Successive Mutants of an Antibody Fv Against a DUF6916 Domain-Containing Protein

The target is a DUF6916 domain-containing protein from Pseudomonadota, and its sequence is: MTTELTLDLFSPLVGQPFALDGAPEGPGLELVEATALPAQPAAPRHTPFSLVFRAADATGLAQGMARLHHARLGPVELFLVPVGQDAAGRYFQALFN
The starting binder is an antibody Fv, numbered sequentially along each chain: VH: EVQLQQSGPELVKPGASVKMSCKASGYTFTNDFMHWVKQKPGQGLEWIGFIWPIADFIKYNEKFKGKATLTSDKSSSTAYMELSSLTSKDSAVYYCAREGGGRSSDFYWGQGTTLTVSS VL: DVLMTQTPLSLPVSLGDQASISCRSSQSLRWFFFRDFLEWYLQKPGQSPKLLIYKASKQASGVPDRFSGSGSGTDFTLKISRVEAEDLGVYYCFQTFDEPQTFGGGTKLEIK

Predicted starting complex, target first:
Amino acid sequence: MTTELTLDLFSPLVGQPFALDGAPEGPGLELVEATALPAQPAAPRHTPFSLVFRAADATGLAQGMARLHHARLGPVELFLVPVGQDAAGRYFQALFN
Amino acid sequence: EVQLQQSGPELVKPGASVKMSCKASGYTFTNDFMHWVKQKPGQGLEWIGFIWPIADFIKYNEKFKGKATLTSDKSSSTAYMELSSLTSKDSAVYYCAREGGGRSSDFYWGQGTTLTVSS
Amino acid sequence: DVLMTQTPLSLPVSLGDQASISCRSSQSLRWFFFRDFLEWYLQKPGQSPKLLIYKASKQASGVPDRFSGSGSGTDFTLKISRVEAEDLGVYYCFQTFDEPQTFGGGTKLEIK
């Protein structure tokens, strides 16, 4: 049975690494924020949320669909949008509407 | 302080089932992973699986599918493991162990529950 | 399954000696640049396992400074700089990189 992705699954994982699935030596991301969003008209989800990831090495990462892997949660598919950068890395946001 | 209090020793007959408990305190029970581990007398440790109570997300070692069933009760912060169709091979000490879900991934272990399946 | 091979199986020591325990995994436990999914435990007679080292090299809270972990990838070492009587027991390495999660076979630290 596939687990539905919810904010409650991700909130406890803030601070943990996520990998690109199938490429354990590839770029990794740290989940740095998990935040509820206001409900939107026509949104397919009643409890929308936002995830922000940081990549210390963003080589090969671009806007688009990414399949990520968490050691305990397993694979998740996310649409990542670049949303900034600082000395610690580049930040990507995934929205769950 | 993290504390895991496991249920007391069990003496059961072959073919029966047993359900043991692990009551947690000192952390947010739903946020962290609760592992179960088997240790036969004088032998090493064998991982059974974990439950992540926030979503009832469960992973099993394939060797224990059909033998062990993991559940939790969020309101009492208690994790459970039920072992079915018991044989003498199931006699062991069973531990629960909490793995933190945040930046610190520390493991903390309960005191163990001794199961004896008498022939 | 990831095979965890510990050596030696038994390690007789005198109090005050340095002790060194090796753990080798059948595949890399390195998850990117973040951490190795390798832990060290001590189980004293009649007690539950106690975490000593996590992420291959990080001391757990309350663990004496004489315990240190090193290594990366597939080869890991636990060192005890000066063995004390309270350090006697069985040491296990544990990988949480891949499922099923697996333990090493154990190393019994005992007095000569």
């Amino acid at each position: 049975m596939t687990t539905e992705l919810t904010l409650d699954l991700f909130s406890p994982l803030v601070g943990q690494p996520f990998a690109l699935d199938g490429a354990p030596e590839g770029p990794g991301l740290e989940l740095v924020e998990a935040t509820a969003l206001p409900a939107q008209p026509a949104a397919p989800r009643h409890t929308p949320f936002s995830l922000v990831f940081r990549a210390a090495d963003a080589t090969g990462l671009a806007q688009g669909m990414a399949r990520l892997h968490h050691a305990r949660l397993g694979p998740v598919e996310l649409f990542l949008v670049p949303v900034g950068q600082d000395a610690a890395g580049r930040y990507f946001q995934a929205l769950f509407n | 302080e993290v504390q895991l209090q496991q249920s007391g020793p069990e003496l059961v007959k072959p073919g029966a089932s047993v359900k043991m408990s692990c009551k947690a305190s000192g952390y947010t029970f739903t946020n962290d992973f609760m592992h179960w581990v088997k240790q036969k007398p004088g032998q090493g440790l064998e991982w059974i699986g974990f439950i992540w109570p926030i979503a009832d997300f469960i992973k099993y070692n394939e060797k224990f599918k059909g033998k062990a069933t993991l559940t939790s009760d969020k309101s009492s912060s208690t994790a459970y493991m039920e072992l079915s169709s018991l044989t003498s091979k199931d006699s062991a000490v069973y531990y629960c162990a909490r793995e933190g879900g945040g930046r610190s991934s520390d493991f903390y272990w309960g005191q163990g529950t001794t199961l004896t399946v008498s022939s | 399954d990831v095979l965890m091979t510990q050596t030696p199986l038994s390690l007789p020591v005198s109090l005050g000696d340095q002790a060194s325990i090796s753990c080798r995994s059948s595949q890399s436990l390195r998850w990117f640049f973040f951490r190795d999914f390798l832990e060290w435990y001590l189980q004293k007679p009649g007690q539950s396992p106690k975490l000593l080292i996590y992420k291959a090299s990080k001391q757990a809270s309350g663990v004496p400074d004489r315990f240190s972990g090193s290594g990366s990838g597939t080869d890991f070492t636990l060192k005890i700089s000066r063995v004390e009587a309270e350090d006697l027991g069985v040491y296990y390495c544990f990988q949480t990189f891949d499922e099923p999660q697996t333990f090493g076979g154990g190393t019994k630290l005992e007095i000569k």
Every structure and every statement about binding here is computed, and nothing has been measured.

The first mutant changes light glutamine 101 to leucine, in the third light-chain loop, and it is expected to enhance affinity. Gln101 only grazes the target's Arg72, whereas Leu101 rests firmly against it. Heavy Trp52 also gains contact with the target's Leu73, while heavy Ala55 loses Leu9 and light Thr96 gives up one of its hydrogen bonds to Arg72. A plausible reason is that leucine covers the long side chain of Arg72 without leaving a polar amide poorly used. The mutant becomes the incumbent.

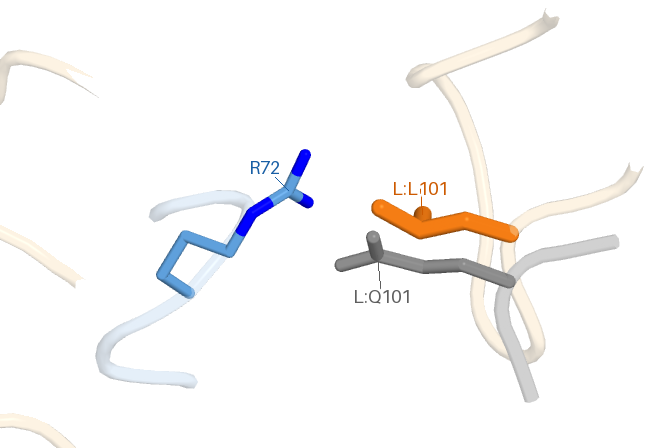
Light glutamine 101 to leucine beside the target's Arg72, with the old side chain in gray, the new one in orange and the target's residues in blue. Here and below, any dashes link polar atoms that lie close in one sampled model; the text goes by what most predictions agree on, which may be fewer bonds.

Next, heavy glycine 102 to threonine, in the third heavy-chain loop, underperforms the incumbent in silico. In the incumbent, the backbone of Gly102 hydrogen-bonds to the target's Pro12 and Gln16. Thr102 keeps no lasting contact with the target, and its neighbor, heavy Arg103, loses both Gly15 and its salt bridge with Glu30. The added bulk probably does not fit where the backbone sits so close to the target. The incumbent stays.

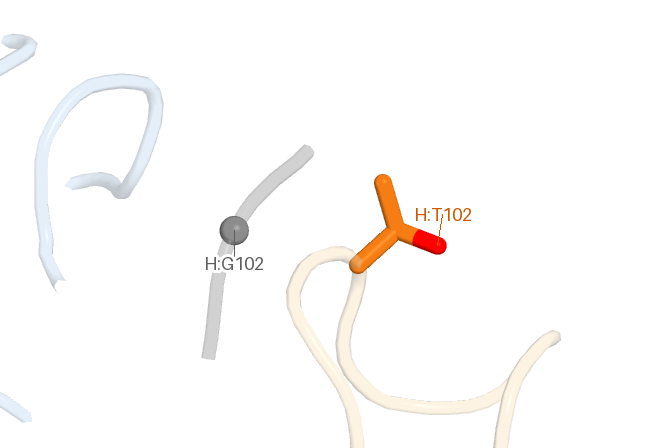
Heavy glycine 102 to threonine, with the old binder laid onto the new pose and no target residue close enough to be drawn.

In the first light-chain loop, arginine 30 to tryptophan leaves predicted affinity about the same. Arg30 lies at the edge of the interface and only brushes the target's Pro24; Trp30 brushes Pro24 and Glu25 just as lightly. A large aromatic ring likely adds little where it finds no surface to cover. The change is not carried forward.

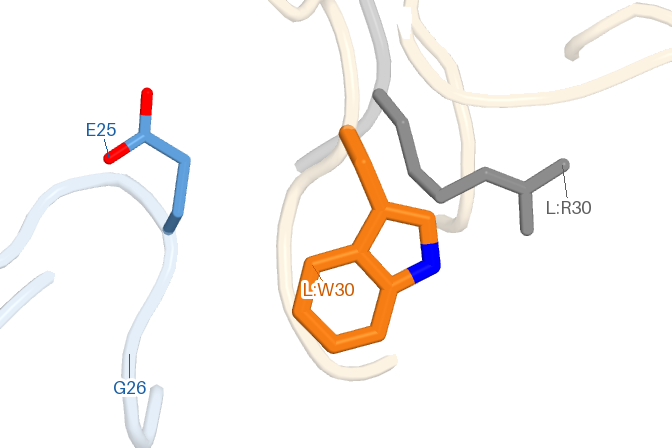
Light arginine 30 to tryptophan near the target's Glu25 and Gly26.

The following mutant returns to the third light-chain loop and changes leucine 101 to tyrosine; its predicted affinity is lower. On paper the contacts look richer. Tyr101 still lies against the target's Arg72 and adds a hydrogen bond to it, light Phe33 gains Pro27, light Phe37 gains Ala71, and light Thr96 regains a bond to Arg72. Against this, heavy Phe33 loses Leu13 and heavy Gly102 loses its backbone bond to Pro12. The contacts do not settle why the balance is unfavorable, and Leu101 is retained.

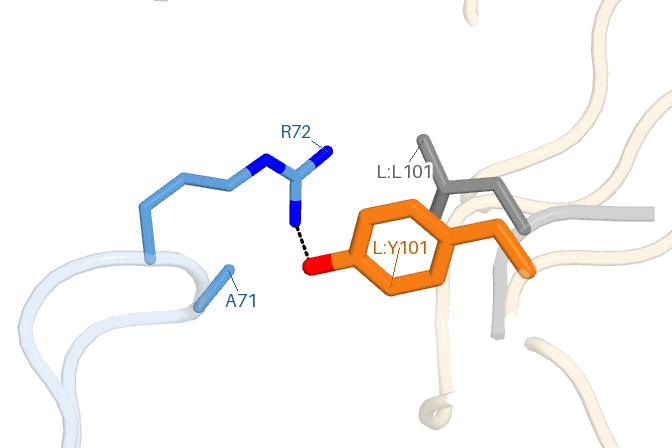
Light leucine 101 to tyrosine beside the target's Ala71 and Arg72.

Heavy phenylalanine 50 to tyrosine, in the second heavy-chain loop, is inferior to the incumbent by the score. Phe50 lies against the target's Arg72. Tyr50 does the same, and its side chain also hydrogen-bonds to the backbone of Arg72. An aromatic contact is kept and a polar one added, yet the prediction worsens, and the listed contacts offer no explanation. The incumbent keeps Phe50.

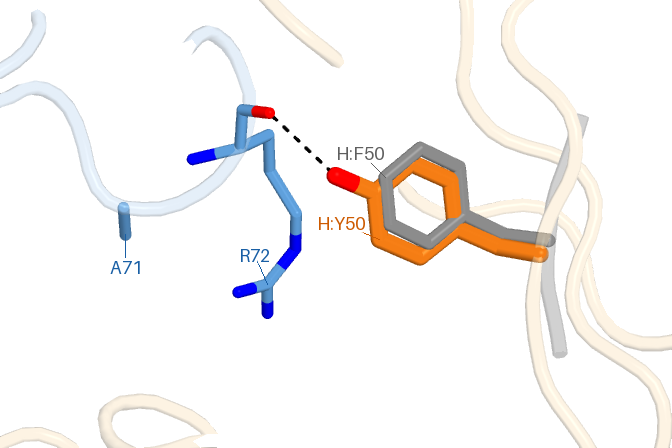
Heavy phenylalanine 50 to tyrosine beside the target's Ala71 and Arg72.

With heavy glycine 101 to alanine, in the third heavy-chain loop, the mutant outperforms the incumbent in silico. The backbone of residue 101 hydrogen-bonds to the target's Gln16 before and after the change, and Ala101 now also touches Pro12. Heavy Ile54 gains contact with Pro12 as well, though heavy Phe33 loses Leu13. The likely benefit is a small nonpolar group that meets the proline without disturbing the backbone bond. This mutant is the new incumbent.

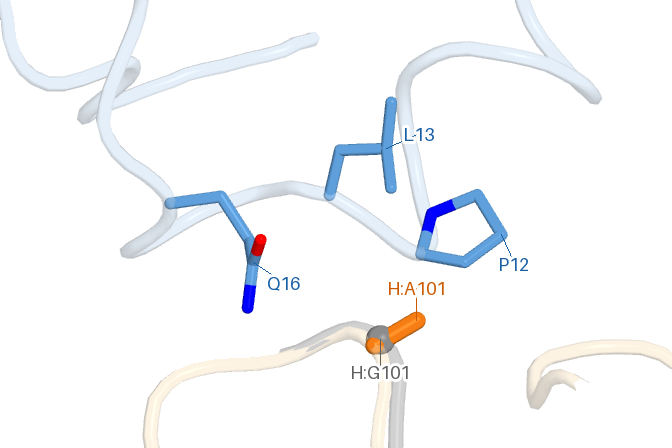
Heavy glycine 101 to alanine beside the target's Pro12, Leu13 and Gln16.

Light phenylalanine 32 to alanine, in the first light-chain loop, makes no real difference to predicted affinity. Phe32 sits on the target's Ala19, and the much smaller Ala32 still reaches it while forming a backbone-to-backbone hydrogen bond with Pro24. Light Ser28 also picks up contact with Glu25, including a hydrogen bond. These gains may offset the lost ring. The incumbent is unchanged.

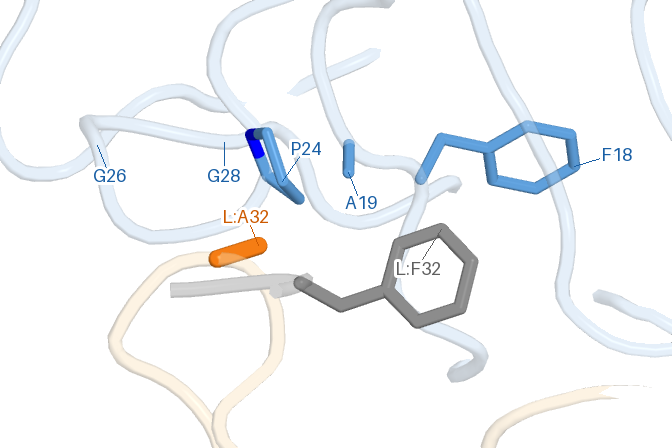
Light phenylalanine 32 to alanine, with the old binder laid onto the new pose, near the target's Phe18, Ala19, Pro24, Gly26 and Gly28.

Changing heavy arginine 103 to lysine, in the third heavy-chain loop, also gives a mutant on a par with the incumbent. Arg103 rests on the target's Gly15 and forms a salt bridge with Glu30. Lys103 keeps the first contact but not the second, despite carrying the same positive charge, and heavy Gly102 loses its backbone bond to Pro12. The salt bridge therefore seems to contribute little to the prediction. Arg103 stays.

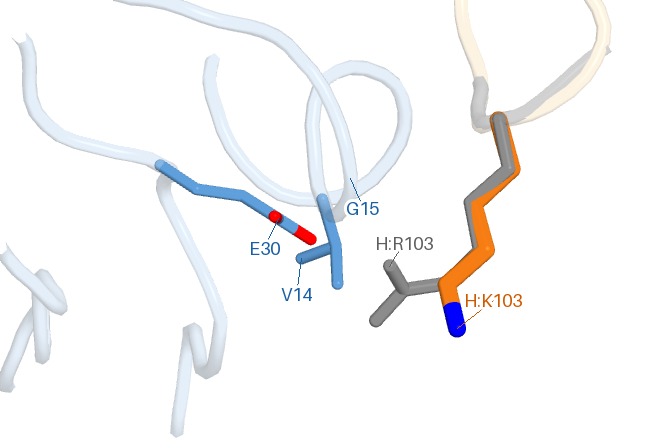
Heavy arginine 103 to lysine near the target's Val14, Gly15 and Glu30.

Light phenylalanine 34 to lysine, in the first light-chain loop, is predicted to bind about as well as the incumbent. Phe34 leans on the target's Pro17, while Lys34 holds no lasting contact. Elsewhere, light Ser28 gains a hydrogen bond to Glu25. Since a charged side chain can replace the ring at no visible cost, the contact with Pro17 is probably a minor one. The change is not adopted.

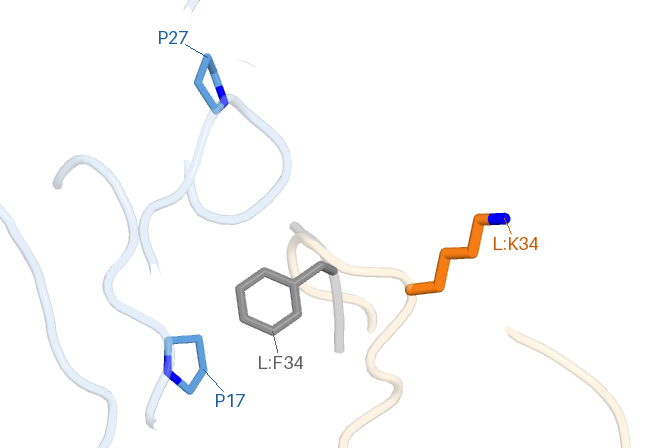
Light phenylalanine 34 to lysine near the target's Pro17 and Pro27.

A second change at heavy glycine 102, this time to serine, is expected to reduce affinity. The backbone of Ser102 keeps its hydrogen bond to the target's Gln16 but loses the one that Gly102 shares with Pro12. Heavy Arg103 also comes near the target's Arg54, a pairing of like charges that should be unfavorable. As with threonine, even a modest side chain appears to be poorly accommodated here. Gly102 remains in the incumbent.

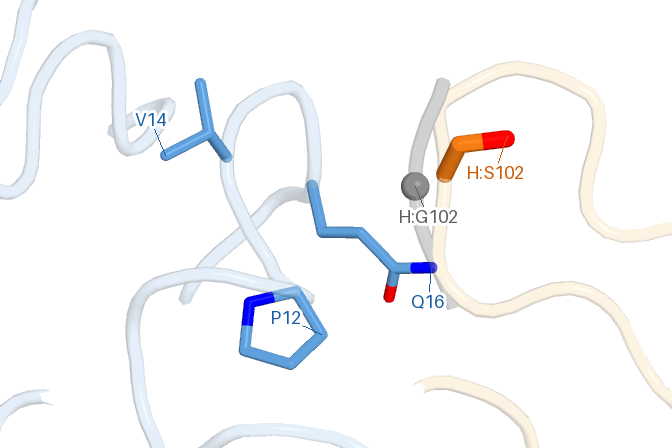
Heavy glycine 102 to serine near the target's Pro12, Val14 and Gln16.

Heavy arginine 103 to tyrosine scores level with the incumbent. The salt bridge with the target's Glu30 disappears, and Tyr103 instead lies against Val14 as well as Gly15. Nonpolar contact from the ring may make up for the lost charge pairing. Together with the lysine mutant, this suggests a position that tolerates quite different side chains. Arg103 is kept.

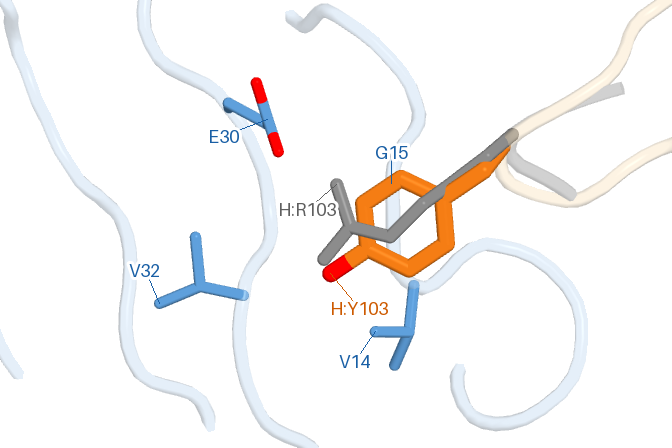
Heavy arginine 103 to tyrosine near the target's Val14, Gly15, Glu30 and Val32.

In the second heavy-chain loop, phenylalanine 57 to glutamate lowers predicted affinity. Phe57 covers the target's Leu73, whereas Glu57 merely skims Met1 and Thr3, and heavy Trp52 loses its contact with Pro12. A negatively charged side chain is a poor substitute for an aromatic ring against leucine, which probably accounts for at least part of the loss. The incumbent holds.

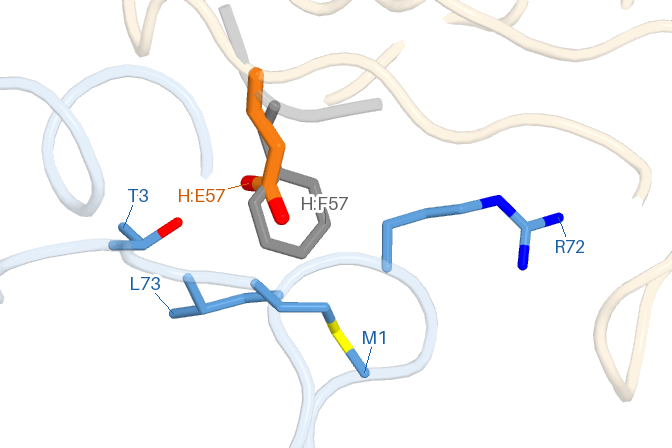
Heavy phenylalanine 57 to glutamate near the target's Met1, Thr3, Arg72 and Leu73.

Heavy alanine 101 to glutamine is far inferior to the incumbent by the score. Ala101 touches the target's Pro12 and hydrogen-bonds to Gln16 through its backbone. Gln101 only skims Pro12, Leu13 and Gln16, and the backbone bond is gone. Heavy Ile54 and heavy Gly102 both lose their contacts with Pro12, while light Phe33 gains Ala56. The longer side chain is probably too large for this close approach. Ala101 stays.

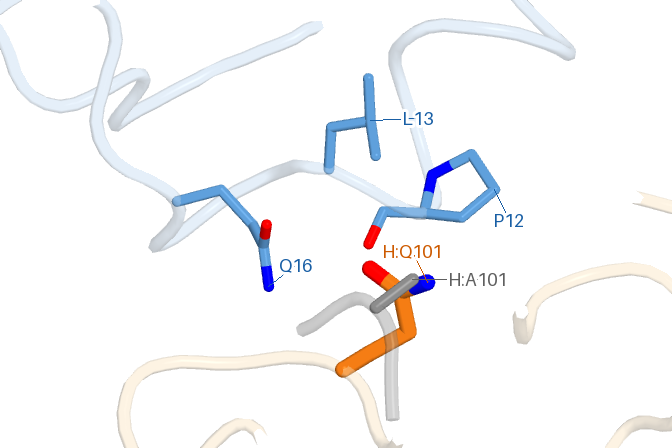
Heavy alanine 101 to glutamine beside the target's Pro12, Leu13 and Gln16.

Light phenylalanine 33 to methionine, in the first light-chain loop, neither raises nor lowers predicted affinity to any clear degree. Phe33 lies against the target's Glu25 and Pro27, and Met33 only brushes Gly26. Heavy Phe57 gains Thr3, while heavy Gly102 loses its backbone bond to Pro12. The ring at this position seems dispensable, at least when another nonpolar side chain replaces it. The incumbent is retained.

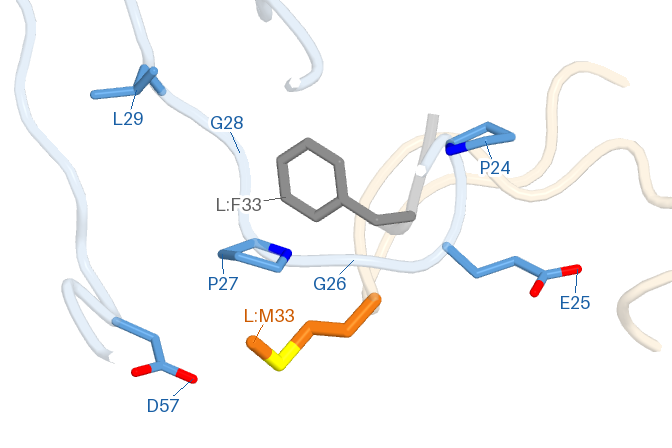
Light phenylalanine 33 to methionine near the target's Pro24, Glu25, Gly26, Pro27, Gly28, Leu29 and Asp57.

For heavy glutamate 99 to glycine, in the third heavy-chain loop, predicted affinity is much lower. Glu99 forms a salt bridge with the target's Arg72. Glycine has no side chain with which to form one, and the mutant's placement on the target can no longer be modelled reliably, so its contacts cannot be compared. Loss of the charge pairing is the likely cause. Glu99 remains.

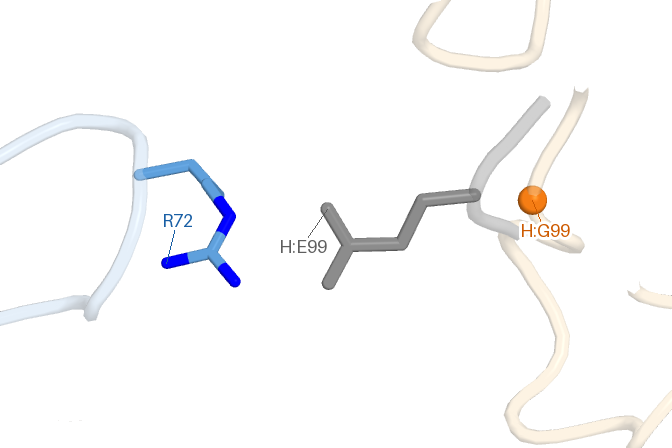
Heavy glutamate 99 to glycine, with the mutant laid onto the earlier design's pose, beside the target's Arg72.

Heavy phenylalanine 33 to glutamine, in the first heavy-chain loop, is expected to reduce affinity sharply. Phe33 rests against the target's Arg72, and Gln33 has only a faint contact with the same residue. Glutamine is polar and lacks the broad aromatic face, so it probably covers the arginine poorly. The incumbent keeps Phe33.

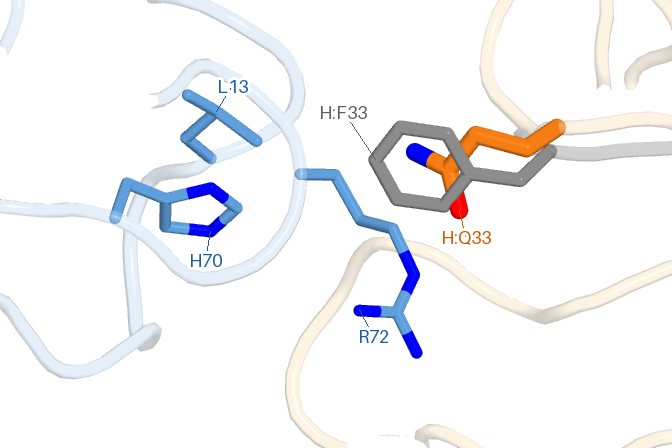
Heavy phenylalanine 33 to glutamine near the target's Leu13, His70 and Arg72.

Light phenylalanine 97 to alanine, in the third light-chain loop, is superior to the incumbent by the score. Phe97 has no lasting contact with the target, and Ala97 does no more than graze Ala71. The gains appear elsewhere: heavy Ser105 hydrogen-bonds to the target's Gln16, light Trp31 reaches Pro24, and light Phe33 reaches Ala56. Removing a bulky ring that does not engage the target may let its neighbors settle better, though the contacts do not prove it. The change is carried forward.

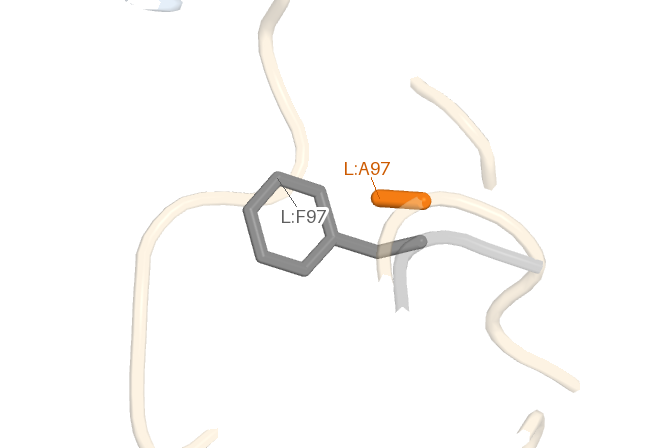
Light phenylalanine 97 to alanine, with no target residue close enough to be drawn.

The last incumbent is the overall best, combining light Leu101, heavy Ala101 and light Ala97. It is predicted to bind far better than the starting binder, with moderate confidence in the modelled interface: VH: EVQLQQSGPELVKPGASVKMSCKASGYTFTNDFMHWVKQKPGQGLEWIGFIWPIADFIKYNEKFKGKATLTSDKSSSTAYMELSSLTSKDSAVYYCAREGAGRSSDFYWGQGTTLTVSS VL: DVLMTQTPLSLPVSLGDQASISCRSSQSLRWFFFRDFLEWYLQKPGQSPKLLIYKASKQASGVPDRFSGSGSGTDFTLKISRVEAEDLGVYYCFQTADEPLTFGGGTKLEIK

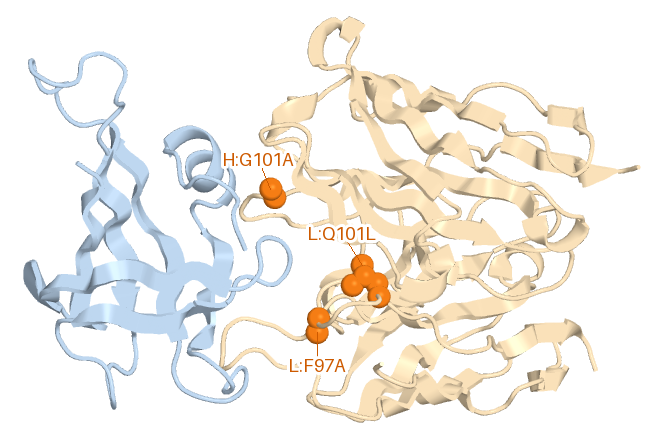
The whole final complex, with the target in pale blue, the binder in pale orange and the side chains that differ from the start as orange spheres.

The predictions favor a binder that surrounds the target's Arg72 with complementary side chains: an acid at heavy 99, phenylalanine at heavy 33 and 50, and leucine at light 101. Glycine at heavy 99 and glutamine at heavy 33 cost the most here. At heavy 50 and light 101, tyrosine adds a hydrogen bond yet scores worse, so an extra polar contact is no guarantee of a gain. Near Pro12 and Gln16, the heavy chain needs to stay slim: alanine is preferred to glycine and strongly to glutamine at heavy 101, and glycine is preferred to serine and threonine at heavy 102. Heavy 57 favors an aromatic side chain over an acid against Leu73. Alanine is better than phenylalanine at light 97, for reasons the contacts leave open. Heavy 103 and light 30, 32, 33 and 34 tolerate the changes tried, so they are less promising places to seek large gains. Heavy Trp52, heavy Ile54 and light Trp31 make many of the modelled contacts, but they are never varied, and their importance remains an inference. What to avoid is bulk at heavy 101 and 102, loss of the acid at heavy 99, and polar or charged replacements for the phenylalanines at heavy 33 and 57.